How does a small helical protein hold on to a surface where acids, bases and aromatic rings lie side by side? That was the problem posed by our target, an IDEAL domain-containing protein from Paenibacillaceae. Its strands offered charges of both signs, and its loops offered tyrosines and exposed backbone.

The target sequence: MYRCEVQIMYDYISIHSIDYKNKVKSKDLEQYLTCDLGLIKESHLKFYKIINQVFVRVNGILARKDGSYAYDSLDGIEEINLIEIDVPSEIDHILEQELADMANAIAKNCSWIIDDDHGLE

The starting minibinder, 81 residues long: MILAVLEELIANREAGSPSPKESHAIRIVLDDLEAGLISPEERVYAPPLKRVASAAASGDPEKYRAALDEAEREVERILRQ

Folding the sequences together gives this model.
């Protein structure tokens, strides 16, 4: 396993529809995340889970065609095409595997892809 | 760190909107601000970042660039204190 010495990390994992085209209903995804994956809903489209004593944030987002999005409140967003998992800069092997499992489950459920290009290193 | 995010946005202001990475960076900072996780020293940069975020949400590239021009001046003012 190779990682850059100064790898502060990917600070997020991105799971989204191909070309950000297909959207899923926010309510359906929220139910999946809470009921099937055990995430705790904090507010609309904002979730967390404590994994191996690490607080992991998960957000549902409506992104533009290029993957960018406005910062604004998530309130009122009824369809999304992107999930971001916020990751602490240093994580152990157990947490790394748990996050990979979570991302794969989401991608399979939505027929979405996991975008690892954020590690542009 | 808010200052680092602002400097990145300022350097790329001609794009007229944040890139995907920049969108995420803004969200992380604003989420951390809301959660009380940002130091007082960094919090002085929150107002210019919030104005940039609001301008980005407008969808108007000129408002975005103008907000970053203002943010650049505010950052320079803060750093010279």
């Amino acid at each position: 396993m190779y990682r850059c010495e100064v790898q502060i990390m990917y600070d997020y994992i991105s799971i989204h529809s191909i070309d950000y085209k297909n959207k899923v209903k926010s309510k359906d995804l929220e139910q999946y995340l809470t009921c099937d994956l055990g995430l705790i809903k904090e507010s609309h489209l904002k979730f967390y889970k404590i994994i191996n004593q690490v607080f992991v944030r998960v957000n549902g987002i409506l992104a533009r065609k290029d993957g960018s999005y406005a910062y604004d409140s998530l309130d009122g967003i009824e369809e999304i095409n992107l999930i971001e998992i916020d990751v602490p800069s240093e994580i152990d092997h157990i947490l790394e595997q748990e996050l990979a499992d979570m991302a794969n489950a989401i991608a399979k459920n939505c027929s979405w892809i996991i975008d690892d290009d954020h590690g542009l290193e | 760190m808010i200052l680092a995010v602002l400097e990145e946005l300022i350097a790329n202001r001609e794009a007229g909107s944040p890139s995907p990475k920049e969108s995420h960076a803004i969200r992380i900072v604003l989420d951390d601000l809301e959660a009380g996780l940002i130091s007082p020293e960094e919090r002085v940069y929150a107002p210019p970042l919030k104005r940039v975020a609001s301008a980005a949400a407008s969808g108007d590239p000129e408002k975005y660039r103008a907000a970053l021009d203002e943010a650049e001046r505010e950052v320079e003012r803060i750093l010279r204190q």

Every structure and change in binding here was computed, and none was measured.

At the start, the binder worked mainly through its second helix. Pro20 and Ser23 lay against the target loop running from Gly67 to Tyr69, while His24 met the target's Glu84. Further along, the binder's Arg27 paired with the target's Glu84 and Asp86, and its Asp31, Asp32 and Glu34 faced the target's Lys46 and Arg57. Each round altered the working design, meaning the best so far, and was judged against it.

## Round 1: Pro20Tyr

When the binder carried Pro20Tyr, its predicted affinity fell sharply. Proline had rested against the target's Gly67 and Ser68, whereas the tyrosine variant could not be placed reliably. Perhaps the large ring had no room beside that loop. Proline stayed.

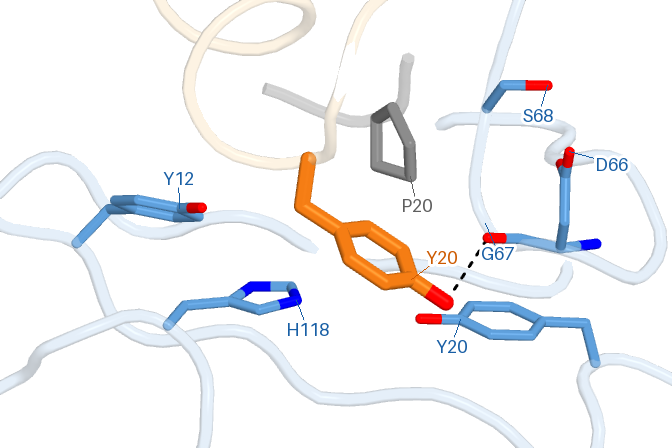
Pro20Tyr, with the old side chain in gray, the new one in orange, and target residues including Gly67 and Ser68 in blue. Here and below, any dashes link polar atoms that lie close in one sampled model; the text follows the consensus of the predictions, so the two can differ.

## Round 2: Asp32Tyr

The modelled interaction between the target and the Asp32Tyr variant suffered. This second-helix position gave up a salt bridge to the target's Arg57 to touch its Met9 and hydrogen-bond to its Tyr10, and the binder shifted. The new contacts apparently did not repay the lost charge pair, so aspartate remained.

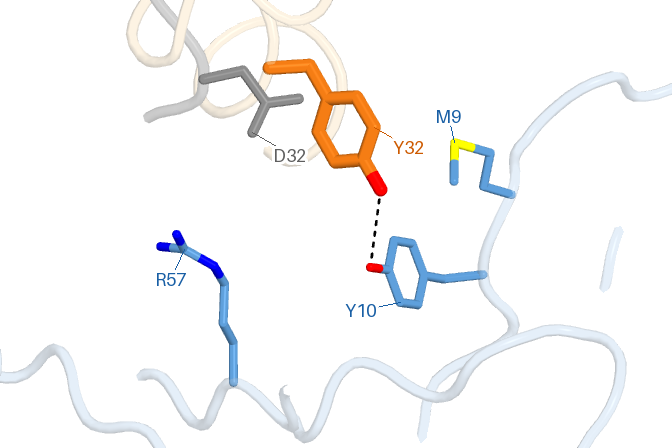
Asp32Tyr with the target's Met9, Tyr10 and Arg57.

## Round 3: His24Arg

Basically, His24Arg pushed predicted binding upward. Histidine had touched the target's Tyr12 and hydrogen-bonded to its Glu84. Arginine kept both neighbours, now forming a salt bridge with the glutamate and a hydrogen bond with the tyrosine. A dependable positive charge probably suited this acid better than a mostly neutral histidine. Arg24 entered the working design.

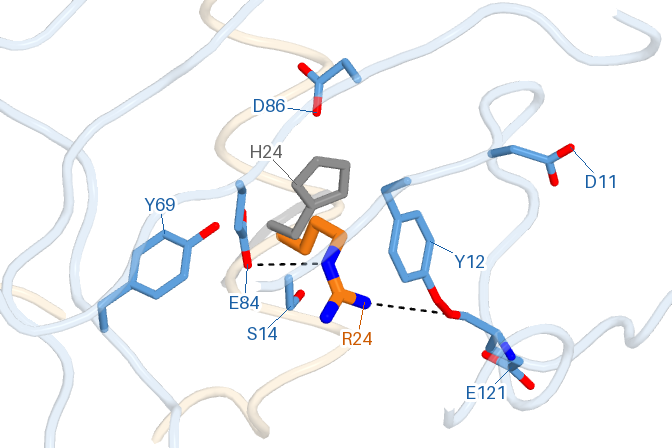
His24Arg among target residues including Tyr12, Tyr69 and Glu84.

## Round 4: Glu8Arg

When the binder took on Glu8Arg, its computed engagement with the target was about the same. This first-helix position exchanged contact with the target's Val6 for its Leu120, and the binder's Asp31 gained a hydrogen bond to the target's Asn59. The trade seemed even, and the mutation was not kept.

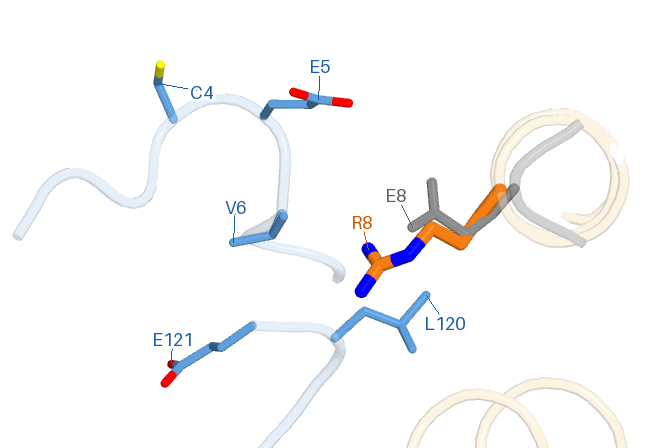
Glu8Arg with the target's Val6, Leu120 and Glu121.

## Round 5: Met1Pro/Leu30Lys

With Met1Pro/Leu30Lys, the binder's predicted affinity rose. Neither residue at the amino terminus held a lasting target contact. In the second helix, leucine had leaned on the target's Tyr71, and lysine instead donated a hydrogen bond to that residue's backbone. The binder's Ser54 and Ala57 also gained contacts with the target's Asp72 and Tyr71, respectively, while its Arg27 and Asp31 let go of that tyrosine. Lysine offered the more visible explanation, but neither mutation was tested alone. Both were carried forward.

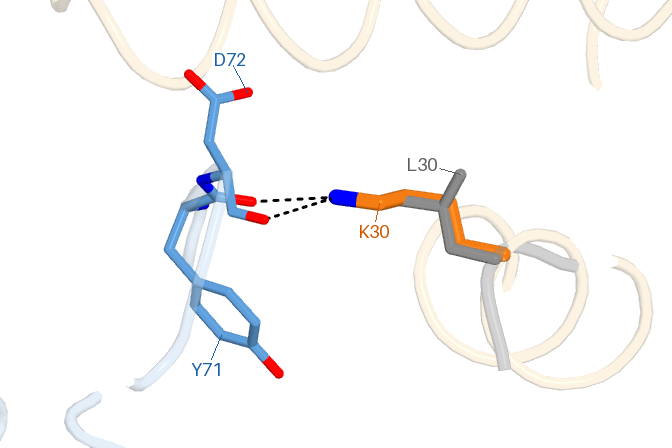
Leu30Lys beside the target's Tyr71 and Asp72.

## Round 6: Pro20Arg

The predicted interaction with the Pro20Arg variant suffered badly. Proline had nestled against the target's Asp66, Gly67 and Ser68, but arginine reached away to its Tyr20 and Asp115. The binder moved, and its Arg24 lost the salt bridge to the target's Glu84. New polar contacts seemingly came at the price of the existing fit, and the mutation was dropped.

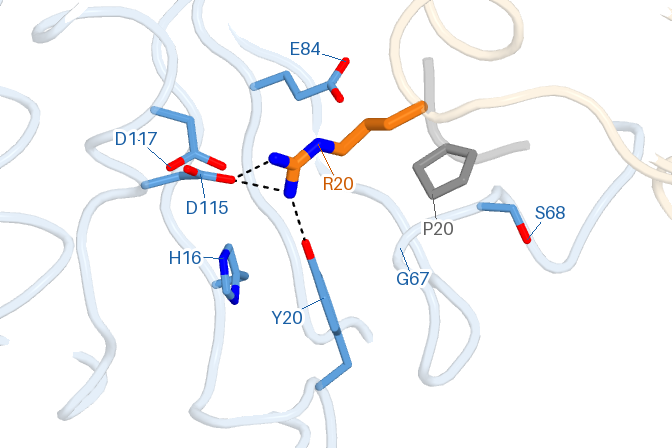
Pro20Arg with the target's Tyr20, Gly67, Ser68 and Asp115.

## Round 7: Pro20Val

Pro20Val moved computed binding essentially nowhere. Valine still touched the target's Gly67 and Ser68, though no longer its Asp66. A compact, nonpolar side chain could apparently stand in for proline, but the working design was left as it was.

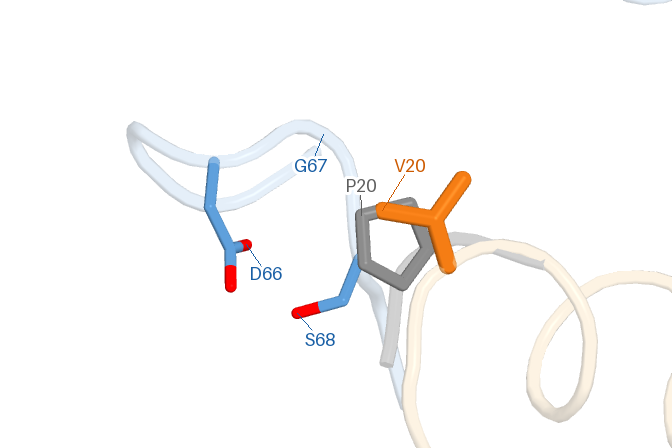
Pro20Val beside the target's Asp66, Gly67 and Ser68.

## Round 8: Pro1Phe

Once the binder took on Pro1Phe, its predicted engagement was severely impaired. Proline had made no persistent contact, whereas phenylalanine lay against the target's Tyr10. Pairing aromatic rings is often favorable, so the contacts did not explain this loss. Pro1 was retained.

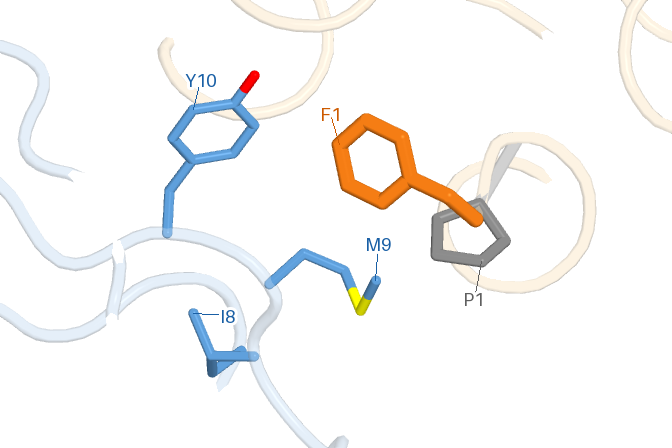
Pro1Phe near the target's Ile8, Met9 and Tyr10.

## Round 9: Arg27Gln

When the binder carried Arg27Gln, its modelled affinity plunged. Arginine had bridged the target's Glu84 and Asp86, hydrogen-bonded to its Tyr69 and touched its Asn59. With glutamine, no dependable arrangement emerged. A shorter, neutral amide can make hydrogen bonds, but presumably could not satisfy the neighbouring acids. Arginine stayed.

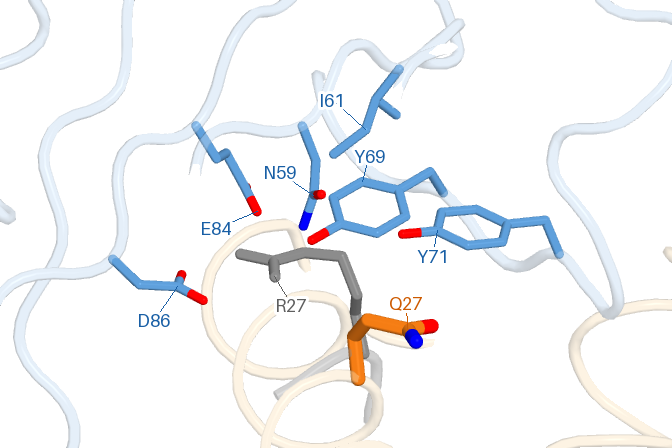
Arg27Gln with the target's Asn59, Tyr69, Glu84 and Asp86.

## Round 10: Val5Arg/Pro20His

The computed interaction with the Val5Arg/Pro20His variant suffered heavily. Position 5, in the first helix, had no stable target partner before or after. Histidine hydrogen-bonded to the target's Gly67 backbone and Glu84, but lacked proline's contacts with its Asp66 and Ser68, and the binder shifted. Bulk at position 20 was a plausible cause, although Arg5 could not be cleared. Neither was kept.

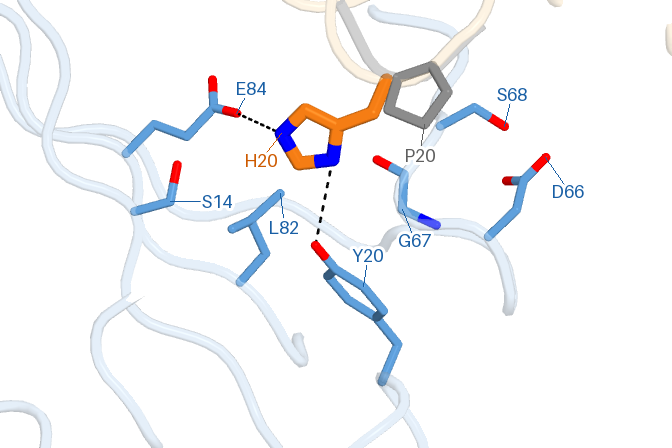
Pro20His with the target's Asp66, Gly67, Ser68 and Glu84.

## Round 11: Arg27Asn

Arg27Asn pushed predicted binding steeply downward. Where arginine had joined the target's Tyr69, Glu84 and Asp86, asparagine left the binder without a convincing placement. As with glutamine, the likely trouble was lost charge and reach, and the mutation was discarded.

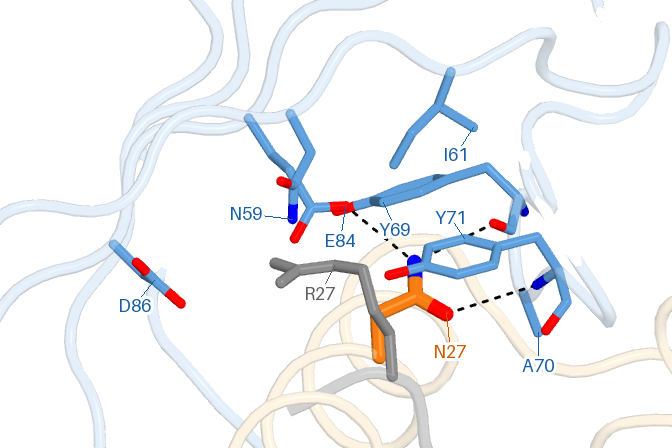
Arg27Asn among target residues including Tyr69, Glu84 and Asp86.

## Round 12: Ile28Asp

When the binder took on Ile28Asp, its expected engagement was greatly impaired. This second-helix isoleucine had fitted against the target's Tyr10 and Asp86, and the variant yielded no trustworthy complex. Aspartate probably both removed useful nonpolar surface and set one negative charge against another. Isoleucine remained.

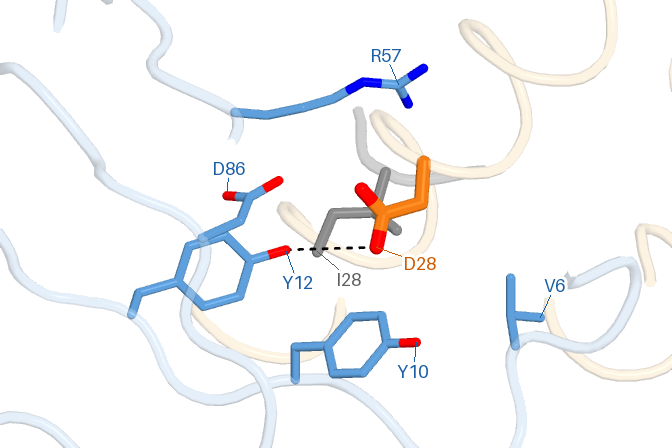
Ile28Asp with the target's Tyr10, Arg57 and Asp86.

## Round 13: Arg27Tyr/Lys30Phe

With Arg27Tyr/Lys30Phe, predicted affinity fell a long way. Arginine had held the target's Glu84 and Asp86, and lysine its Tyr71 backbone; with aromatic rings in their place, the binder's position became uncertain. Losing Arg27 may have been enough, given the earlier rounds, but phenylalanine's share was unknown. Both mutations were set aside.

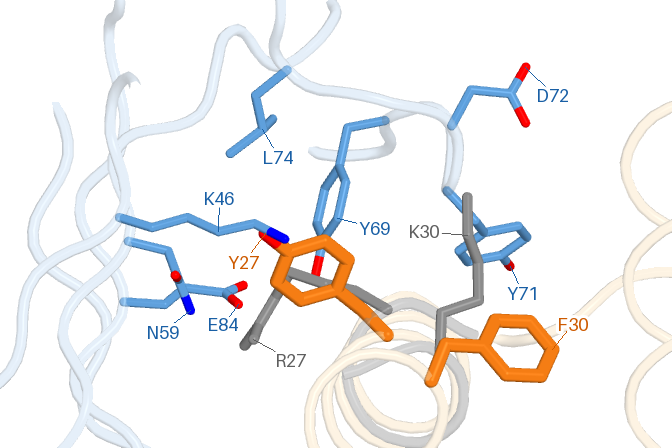
Arg27Tyr/Lys30Phe with the target's Asn59, Tyr69, Tyr71 and Glu84.

## Round 14: Glu8Arg

The modelled interaction with the Glu8Arg variant benefited greatly this time. Glutamate had no regular partner in the current working design, and arginine reached the target's Leu120. The binder settled differently, bringing its Ala4, Val5 and Lys21 against the target's Met9, Tyr10 and Asp117, respectively. In exchange, its Arg27 left the target's Asn59, and its Asp32 left the target's Tyr10.

Why had this mutation made no difference in round 4? The binder had since acquired Pro1 and Lys30, which may have allowed an orientation that drew more of the first helix into the interface. Arg8 joined the working design.

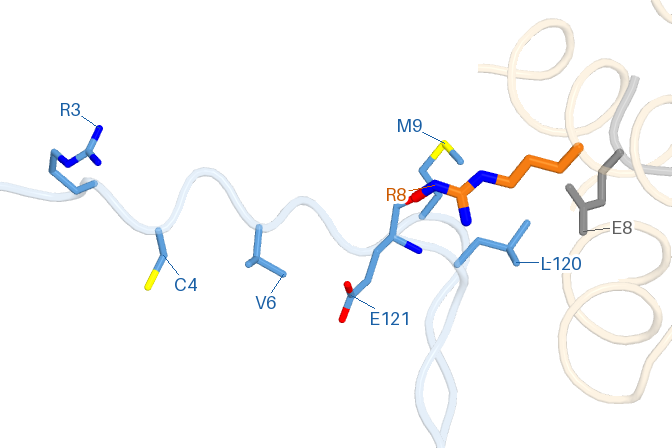
Glu8Arg with the target's Val6, Met9, Leu120 and Glu121.

## Round 15: Pro20Val

Basically, Pro20Val again left predicted binding where it was. Valine kept the target's Gly67 and Ser68 but not its Asp66. Elsewhere, the binder's Ala25 met the target's Tyr10, while its Pro1 left the target's Met9. These changes appeared to balance, and proline stayed.

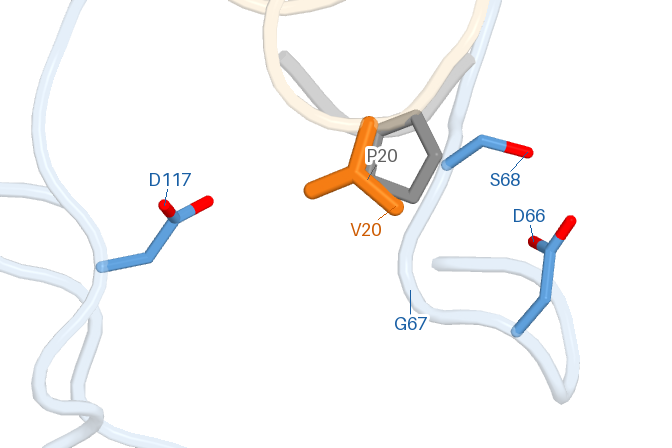
Pro20Val with the target's Asp66, Gly67, Ser68 and Asp117.

## Round 16: Pro20Thr/Arg24Lys

When the binder took on Pro20Thr/Arg24Lys, its computed engagement was roughly preserved. Threonine covered the target's Gly67 and Ser68, as proline had, and hydrogen-bonded to its Asp66 backbone. Lysine reproduced arginine's contacts with the target, including the Glu84 salt bridge and a hydrogen bond to the Gly67 backbone. Conserving size at one position and charge at the other seemed sufficient, though opposing effects could have cancelled. The pair was not adopted.

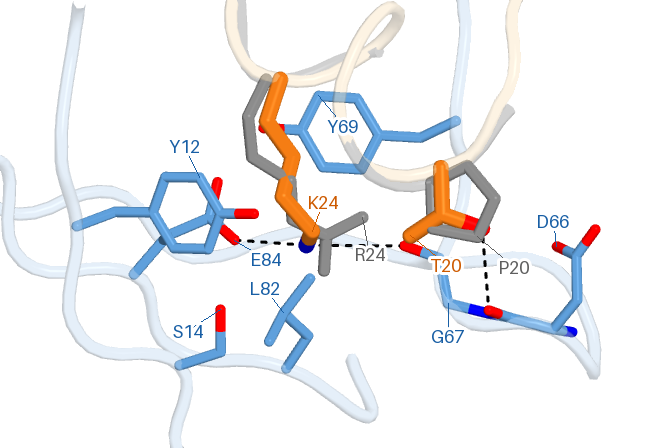
Pro20Thr/Arg24Lys with the target's Tyr12, Asp66, Gly67, Tyr69 and Glu84.

## Round 17: Ser23Tyr

With Ser23Tyr, the binder's predicted affinity dropped sharply. Serine had sat against the target's Ser68 and Tyr69, hydrogen-bonding to the latter's backbone. Tyrosine touched the target's Ala70 instead, and the binder's Pro20 came away from the target's Gly67 and Ser68. The ring probably wedged helix and loop apart. Serine was retained.

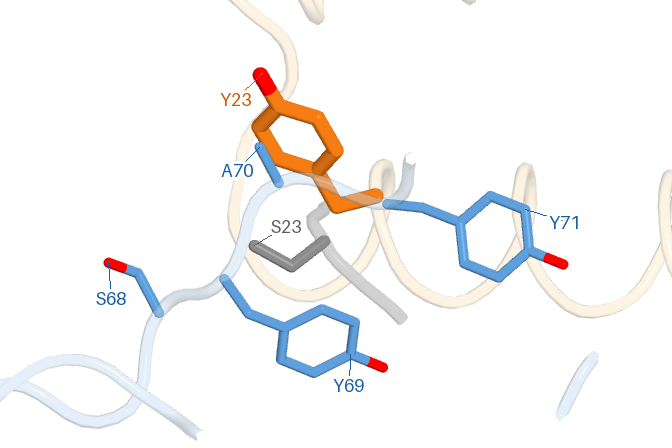
Ser23Tyr beside the target's Ser68, Tyr69, Ala70 and Tyr71.

## Round 18: Pro1Met/Ser17Arg

The predicted interaction with the Pro1Met/Ser17Arg variant suffered severely. Methionine lost proline's contact with the target's Met9. In a binder loop where serine had been unengaged, arginine formed a salt bridge with the target's Asp66 but also pressed against its positively charged Arg64. The binder's Lys30 gained a salt bridge to the target's Asp72, yet its Ala4, Val5 and Lys21 lost the contacts acquired in round 14. Repulsion, a loosened first helix or both could have been responsible, and neither mutation was isolated or kept.

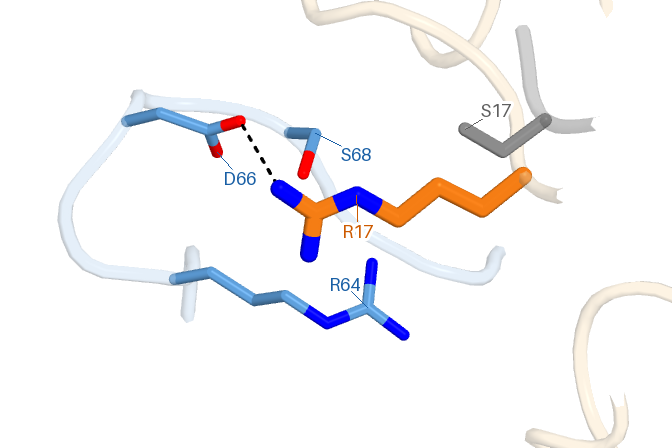
Ser17Arg near the target's Arg64, Asp66 and Ser68.

## The resulting design

The best design came from round 14 and carried Met1Pro/Glu8Arg/His24Arg/Leu30Lys. Its predicted binding was far better than the starting binder's, and its interface was modelled with confidence.

Its sequence: PILAVLERLIANREAGSPSPKESRAIRIVKDDLEAGLISPEERVYAPPLKRVASAAASGDPEKYRAALDEAEREVERILRQ

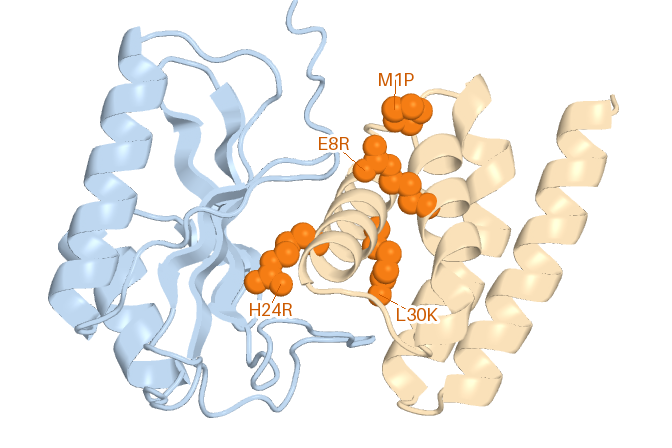
The whole final complex, with the target in pale blue, the binder in pale orange and the side chains that differ from the start as orange spheres.

## What this target wanted

The predictions favored a second helix whose charges complemented the target's strands. That meant arginine at binder position 27, facing the target's Glu84 and Asp86, and a long positive side chain at 24, either arginine or, alongside Thr20, lysine. They preferred nonpolar isoleucine to an acid at 28, and aspartate to tyrosine at 32, opposite the target's Arg57.

Against the target's Asp66 to Tyr69 loop, they favored compact residues: proline or valine at binder position 20, possibly threonine, and serine at 23 to bond with the backbone. The binder's Pro1 and Lys30 helped as a pair, and only in their company did Arg8, reaching the target's Leu120, improve predicted binding.

The changes to avoid, by these predictions, were large side chains at binder positions 20 and 23, a neutral replacement at 27, negative charge at 28 and phenylalanine at 1. Even a new salt bridge was a poor bargain when it came with the loss of the existing fit.